# Mutational series of a minibinder against RimO

The target is the MTTase N-terminal domain of ribosomal protein uS12 methylthiotransferase RimO from Leptospira interrogans serogroup Icterohaemorrhagiae serovar copenhageni.

Target sequence: KKFYITTLGCPKNIADSMSMHHSLLEEGFTPASLPEESDFHFINTCTFIQSATEETIQTILSAAQVKKQNHQKLVVVGCFAERYPDNIHSEIPEVDLFFGTGKYSQAGKILREKFP

Starting binder sequence: QRYENLYPEARREIREQLLAYIRDNSEEELIEFYRRFDYFATVLPSVQMGGSTEYFYVLFTEYINSL

Here is the predicted structure of the unmutated complex.
């Protein structure tokens, strides 16, 4: 199974995306060349300012259209997932999995548990 | 470039974040973080930066090149 990671926001999120990347490789997932070619598209989010929240929403909605056409799972992680866990499922049903900050190094194991 | 679509307020906030980062860290820490950031931006497969992250990277690169 292939993955692709889109990273938004501040420089801290780069380090977290690298941790996710490593975790996915450790569990046998392989990198996709393009987001639409992945089986799992991760969006590592940021909500530290209003404009970053707007970018996050637009990025998720765009990825939701792509996943419908390509049989992908859309995974939203980071600050946005942390702040809106219950409401986001009803508002953006196209997202297949949310997990918040602090679990980046477990991304591969989480995927194995949720999508065996 | 993708960051060209950012609102002016977002660009200002990103500049302020870079300035705070520069203030709060030693030059050695900033150079080390930049090397990791640059590896992510230019080498690591299957990643991309959104507009806000890309703008931060551009400004950070300019800062590092000015040292």
């Amino acid at each position: 199974k292939k993955f692709y990671i889109t990273t938004l926001g501040c420089p801290k999120n780069i380090a977290d995306s690298m941790s996710m990347h490593h975790s996915l490789l450790e569990e046998g997932f392989t990198p996709a060349s393009l987001p639409e070619e992945s089986d799992f598209h991760f969006i590592n989010t940021c909500t530290f300012i209003q404009s970053a929240t707007e970018e996050t929403i637009q990025t998720i909605l765009s990825a939701a259209q792509v996943k419908k056409q390509n049989h992908q799972k859309l995974v939203v992680v980071g600050c946005f997932a942390e702040r809106y866990p219950d409401n986001i499922h009803s508002e953006i049903p196209e997202v297949d999995l949310f997990f918040g900050t602090g679990k980046y190094s477990q991304a591969g194991k989480i995927l194995r548990e949720k999508f065996p | 470039q993708r960051y060209e679509n950012l609102y002016p307020e977002a660009r200002r906030e990103i500049r302020e974040q870079l300035l705070a980062y520069i203030r709060d860290n030693s030059e050695e820490e900033l150079i080390e973080f930049y090397r990791r950031f640059d590896y992510f931006a230019t080498v690591l497969p299957s990643v991309q930066m959104g507009g806000s992250t890309e703008y931060f990277y551009v400004l950070f690169t300019e800062y590092i090149n000015s040292l």

All structures and binding outcomes here are computed predictions, and none is measured.

## E13→I and S46→Y

In the starting binder, the initial lead, E13 in helix 1 rests against target I49. Loop residue S46 contacts target Y4 and P31 and hydrogen-bonds to the backbone of I5 and A32. Introduced together, E13→I and S46→Y give a lower predicted affinity. The candidate has no reliable bound structure, so neither mutation can be singled out.

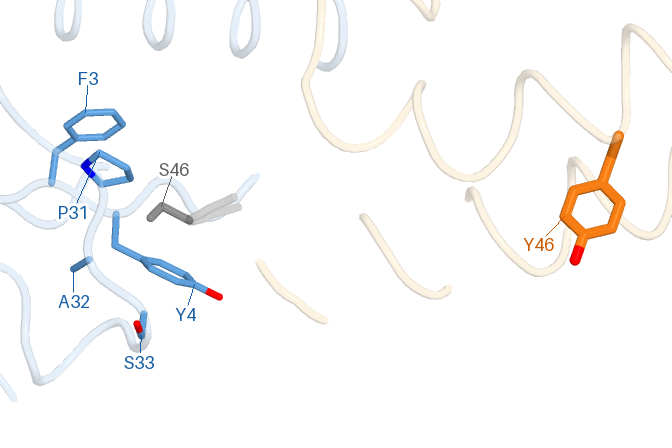
S46→Y laid onto the earlier pose, with the old side chain gray, the new one orange, and target Y4, P31 and A32 blue. In every panel, a dashed line is a polar contact in that particular model; some don't hold up in repeat predictions, and the text doesn't count them.

## Y7→L and L44→F

Binder loop residues Y7 and L44 respectively graze target E54 and lean on target H21. In this model, Y7→L with L44→F appears to leave the binder worse at binding. Its placement is too uncertain to show why.

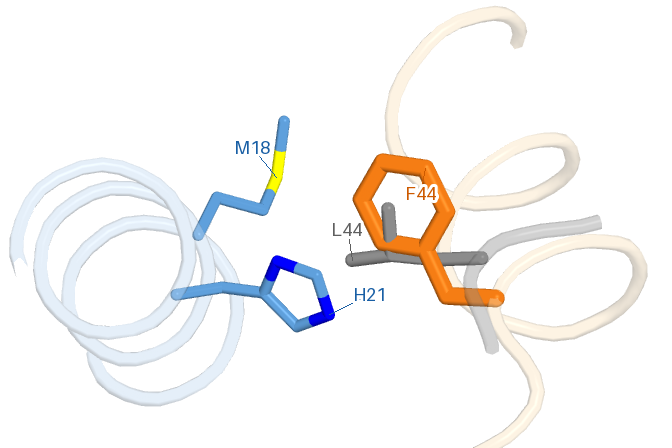
L44→F beside target M18 and H21.

## L44→R

This candidate changes only the leucine against target H21. The L44→R variant's predicted engagement likely fades. No dependable pose emerges, but a flexible, charged side chain may cover the histidine ring less well than leucine.

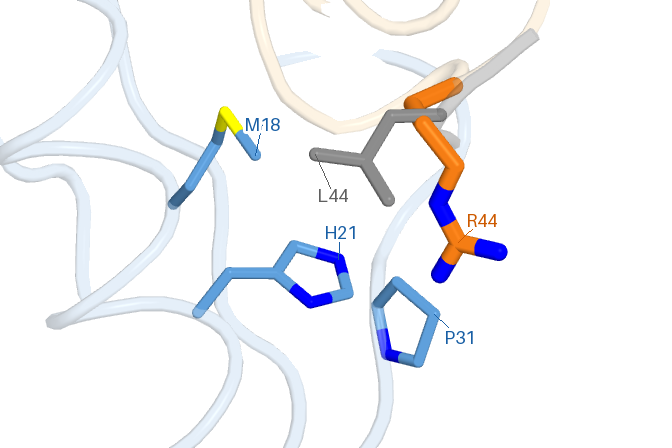
L44→R with target M18, H21 and P31.

## P45→T

Binder loop residue P45 touches target H21 and P31, and its backbone hydrogen-bonds to H21. When P45→T enters the current lead, modelled binding is weakened. The new contacts are unresolved, though proline's rigidity may help shape this loop.

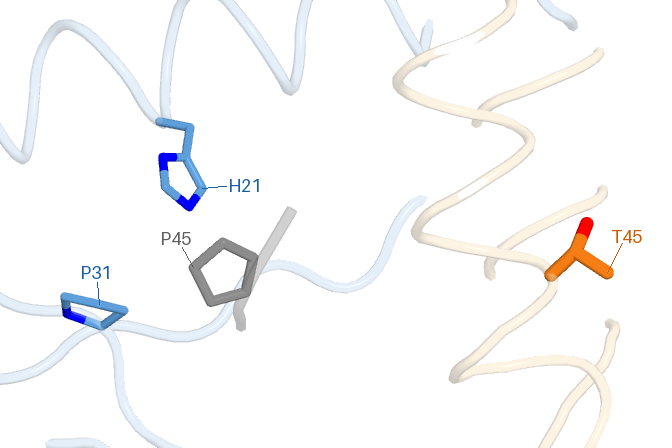
P45→T laid onto the earlier pose, near target H21 and P31.

## L44→A and M49→A

Binder L44 meets target H21, while M49 on the binder's strand brushes target T7 and I14. With L44→A and M49→A in place, predicted binding is weaker than for the current lead. Lost hydrophobic surface is a plausible cause, but there is no trustworthy pose to confirm it.

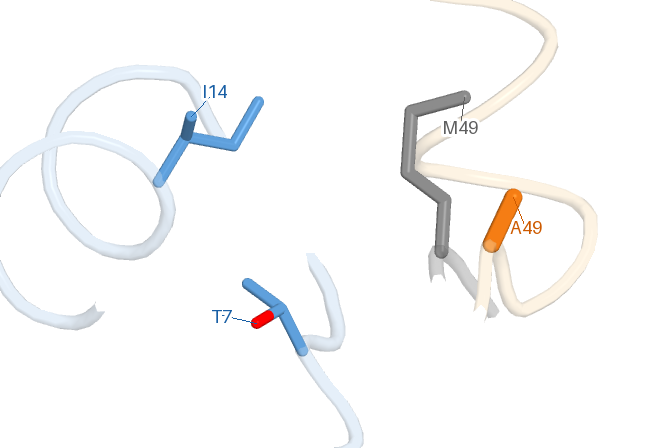
M49→A with target T7 and I14.

## Y39→M

Y39 in binder helix 2 lies against target M18. Introduced into the binder, Y39→M compromises the computed affinity. The docking is uncertain, leaving the lost aromatic ring as only a tentative explanation.

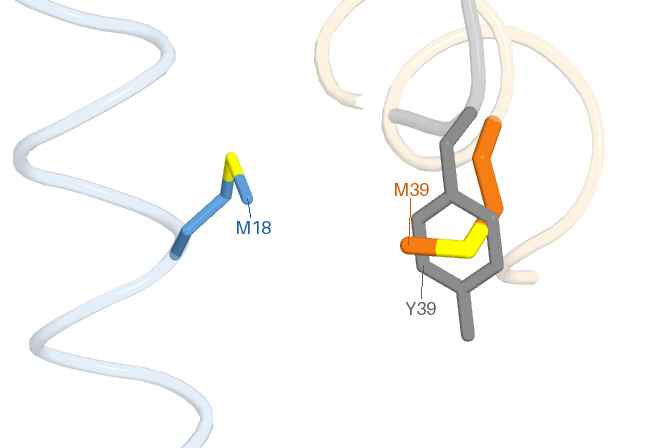
Y39→M beside target M18.

## L44→F and M49→I

This candidate keeps hydrophobic residues where binder L44 meets target H21 and M49 skims target T7 and I14. In this model, L44→F with M49→I appears to make a poorer binder. Again no pose is well defined, and hydrophobicity alone seems insufficient.

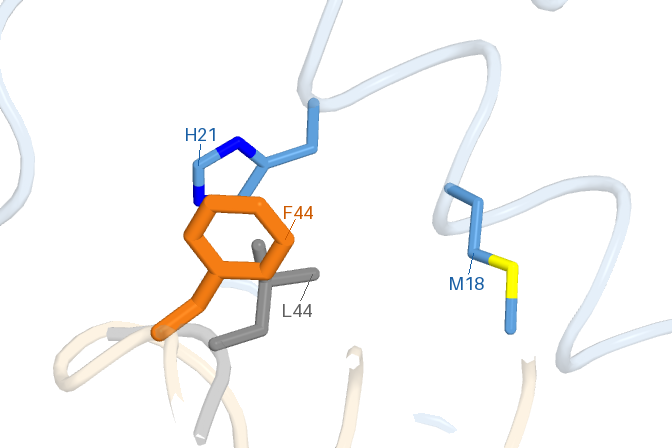
L44→F with target M18 and H21.

## S46→G and S52→T

Binder S46 sits against target Y4 and P31, while S52 in helix 3 hydrogen-bonds to target G9 and E55. The predicted engagement of the S46→G, S52→T variant likely intensifies greatly, making it the current lead.

G46 gives up the serine's side-chain contacts but keeps the backbone bond to target I5. T52 retains its hydrogen bonds and adds packing against target E55. Binder Y21 also reaches target P11, while P45 loses its packing with target H21. Glycine may ease the loop's geometry and threonine's methyl may fill space, but their contributions are not separated.

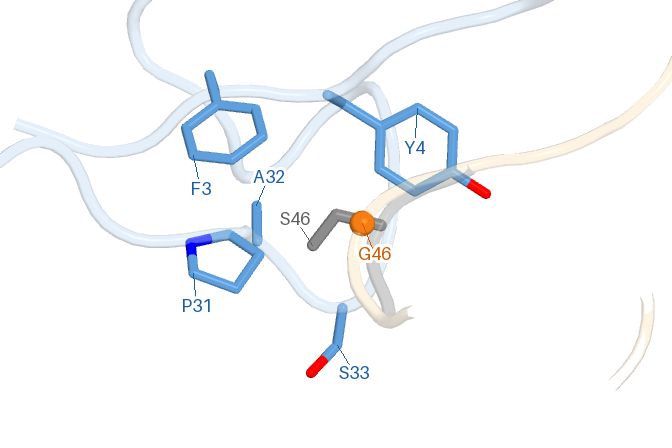
S46→G with target F3, Y4, P31, A32 and S33.

## Y7→S and A41→F

Neither Y7 nor the helix 2 residue A41 holds a steady target contact in the current lead. When Y7→S and A41→F are introduced, predicted binding improves, and both are carried forward.

F41 covers target T7 and I14, apparently taking over from binder F40. S7 only grazes target S51, but binder A10 now bonds to S51 and E13 to the backbone of target Q50. The ring may fill a hollow while the smaller serine lets helix 1 settle closer.

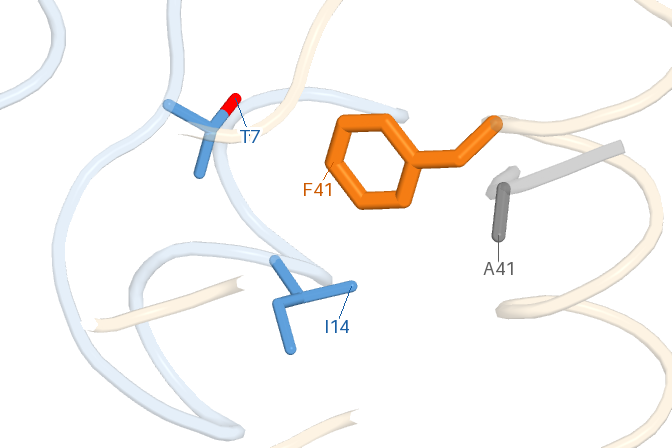
A41→F with target T7 and I14.

## F41→S

This mutation removes the binder ring covering target T7 and I14. With F41→S in place, computed binding is weaker than for the current lead. S41 makes no lasting contact, and although binder F40 and M49 move onto the patch, helix 1 loses its bonds to target Q50 and S51. This suggests that F41 contributes in its own right.

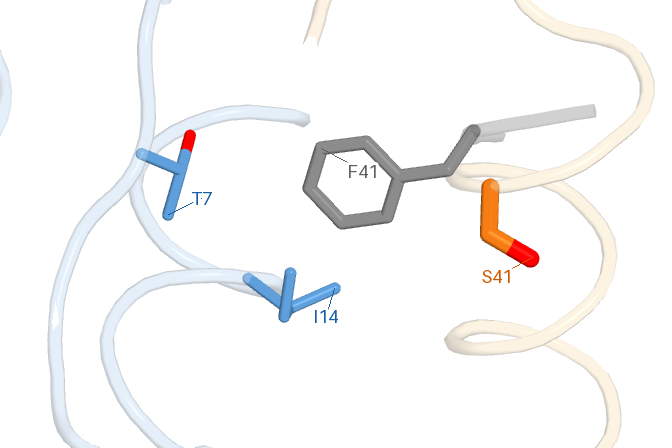
F41→S with target T7 and I14.

## L44→Y and T53→M

Binder L44 touches target H21. T53 in helix 3 contacts target T7, L8 and I14 and bonds to the backbone of T7 and G9. Introduced together, L44→Y and T53→M reduce the expected affinity.

Y44 adds a hydrogen bond to target H22, and M53 lies against target C10, P11 and I14. Methionine cannot replace the threonine hydroxyl's bonds, a loss that may outweigh these gains.

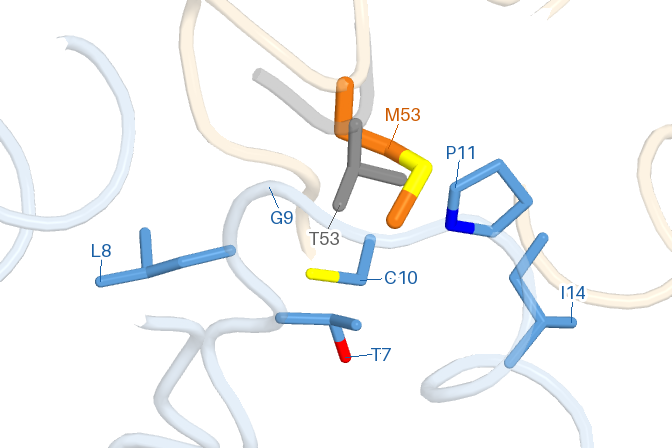
T53→M with target T7, L8, G9, C10, P11 and I14.

## L44→H and G50→Q

Binder L44 rests on target H21, and loop residue G50 pairs its backbone with target T7. In this model, L44→H with G50→Q appears to leave the binder far worse at binding.

Both contacts persist and Q50 adds packing against target T6 and L8, but binder V47 loses its bond to target Y4. A side chain at position 50 may strain the strand pairing, though the contacts do not fully explain so large a drop.

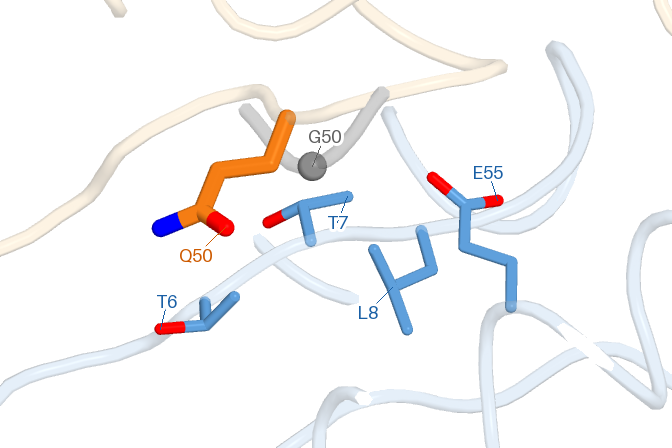
G50→Q with target T6, T7, L8 and E55.

## R36→M and V47→Y

R36 in binder helix 2 contacts target M18, and strand residue V47 bonds through its backbone to target Y4. The predicted engagement of the R36→M, V47→Y variant likely fades sharply.

M36 loses touch with the target, while Y47 reaches target I5, T7 and S17. Helix 1 loses contacts with target I49 and S51, suggesting that the bulky tyrosine may shift the binder.

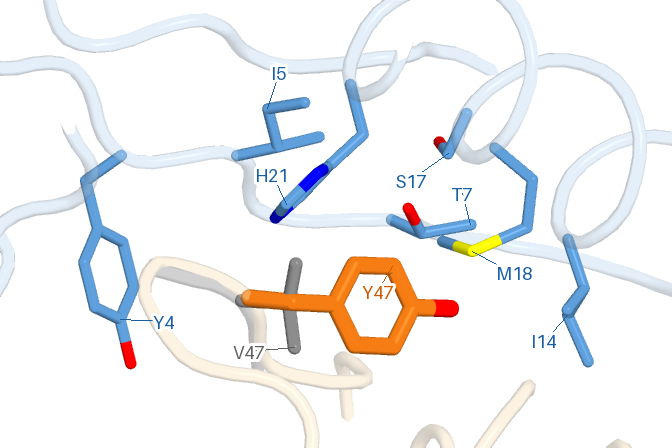
V47→Y with target residues including Y4, I5, T7 and S17.

## F37→M

F37 in binder helix 2 sits against target I14. When F37→M enters the current lead, modelled binding is improved, and the mutation is kept. M37 touches the same residue, so the contacts do not explain the gain. A flexible side chain may simply fit better beside binder F41.

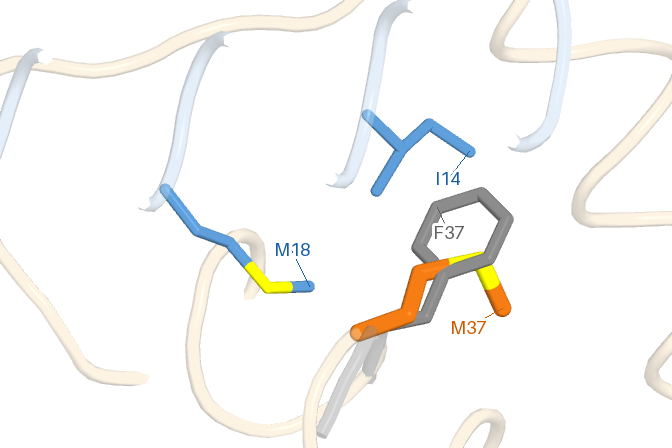
F37→M with target I14 and M18.

## F41→W

Binder F41 covers target T7 and I14. With F41→W in place, predicted binding is weaker than for the current lead. W41 keeps these partners, but binder A10, I14 and R36 lose packing with target S51, I49 and M18, respectively. The larger ring may prop the surfaces apart.

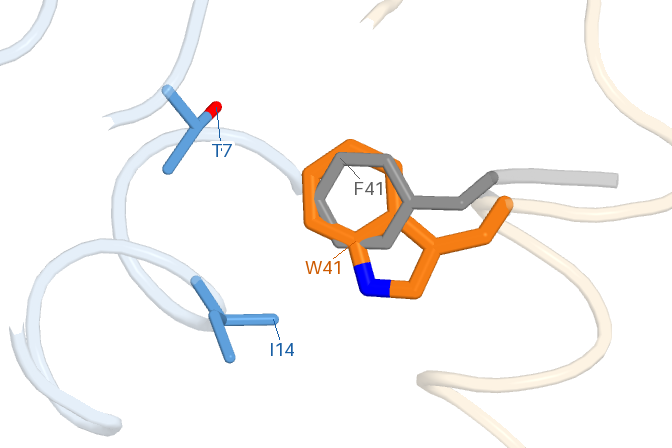
F41→W with target T7 and I14.

## S7→N and T52→Y

Binder S7 brushes target S51, while T52 contacts target I49 and bonds to G9 and E55. Introduced into the binder, S7→N and T52→Y give a compromised predicted affinity.

N7 remains peripheral. Y52 adds contact with target A52 but lacks the side-chain bonds to G9 and E55, and helix 1 loses bonds to target Q50 and S51. A short hydroxyl-bearing residue probably suits position 52 better.

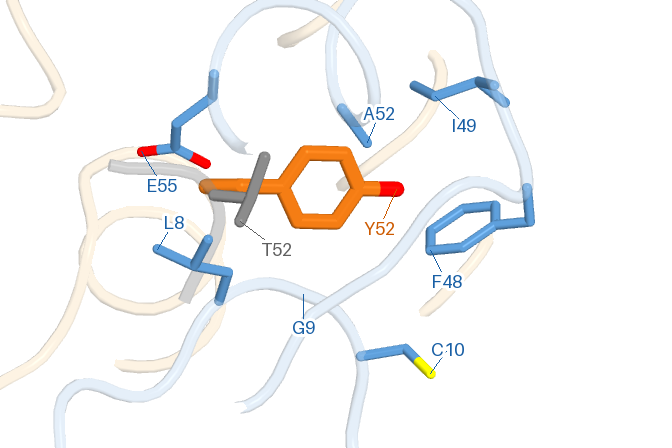
T52→Y with target residues including G9, I49, A52 and E55.

## Q17→E

Q17 in binder helix 1 touches target C10 and F48. In this model, Q17→E appears to leave binding no better or worse, and the current lead stands. E17 keeps only the C10 contact, suggesting that neither the charge nor the lost F48 contact matters much.

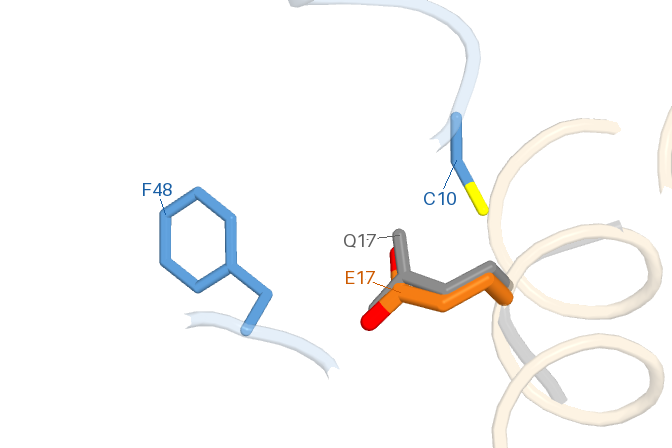
Q17→E with target C10 and F48.

## G46→L and V47→Y

Binder G46 now pairs its backbone with target I5 and A32, and V47 bonds to target Y4. The modelled engagement of the G46→L, V47→Y variant likely falls steeply. Both new residues merely skim target Y4, and those hydrogen bonds disappear. The added bulk probably lifts this segment off the target's strand.

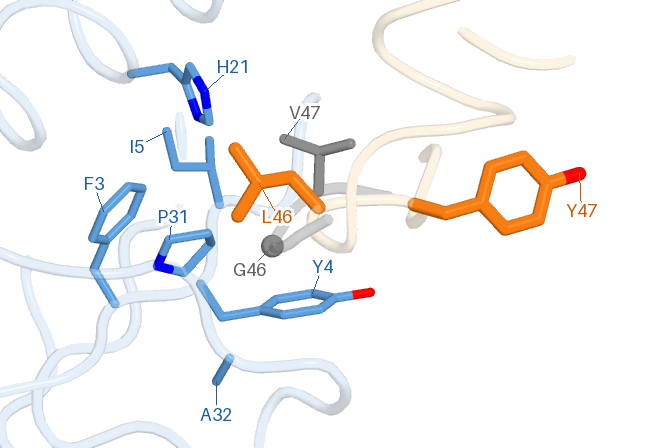
G46→L and V47→Y with target F3, Y4, I5, H21, P31 and A32.

## I14→V

The binder's own I14, in helix 1, contacts target C10 and I49. With I14→V in place, predicted binding is about the same as for the current lead, which is retained. Valine only just reaches these residues, so close packing here seems dispensable.

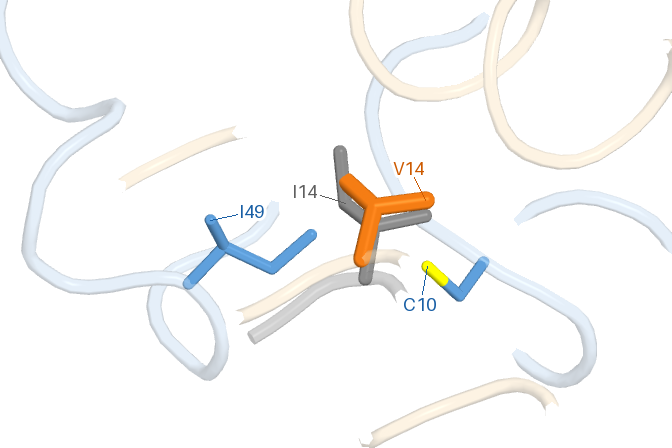
Binder I14→V with target C10 and I49.

## Y7→S, F37→M, A41→F, S46→G and S52→T combined

The best design overall carries these mutations. It has a confidently modelled interface and is predicted to bind far better than the start.

Final binder sequence: QRYENLSPEARREIREQLLAYIRDNSEEELIEFYRRMDYFFTVLPGVQMGGTTEYFYVLFTEYINSL

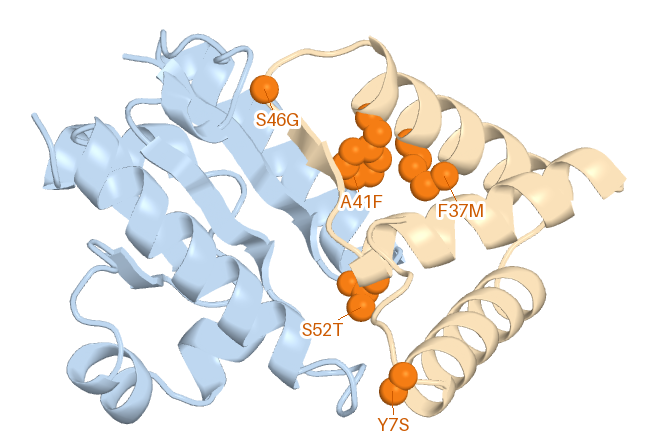
The final complex, with the target pale blue, the binder pale orange, and side chains that differ from the start as orange spheres.

The predictions favor a binder whose residues 46 to 50 bond through their backbone to the target strand from Y4 to T7, with glycine at 46 and 50 and a compact valine at 47. Threonines at binder 52 and 53 supply short hydroxyl-bearing side chains for target E55 and the backbone of T7 and G9.

Around target I14, the predictions favor closely sized hydrophobic residues: phenylalanine rather than serine or tryptophan at binder 41, and methionine at 37, alongside F33, F40 and F56. Binder L44 and P45 are best retained near target H21. Helix 1 meets the target loop from F48 to S51 and tolerates conservative changes at binder 14 and 17.

Candidates that add bulk at binder 46, 47 or 50, or replace either threonine with a large residue, are disfavored, although each carries a second mutation. Extra contacts do not appear to compensate for disrupted hydrogen bonds.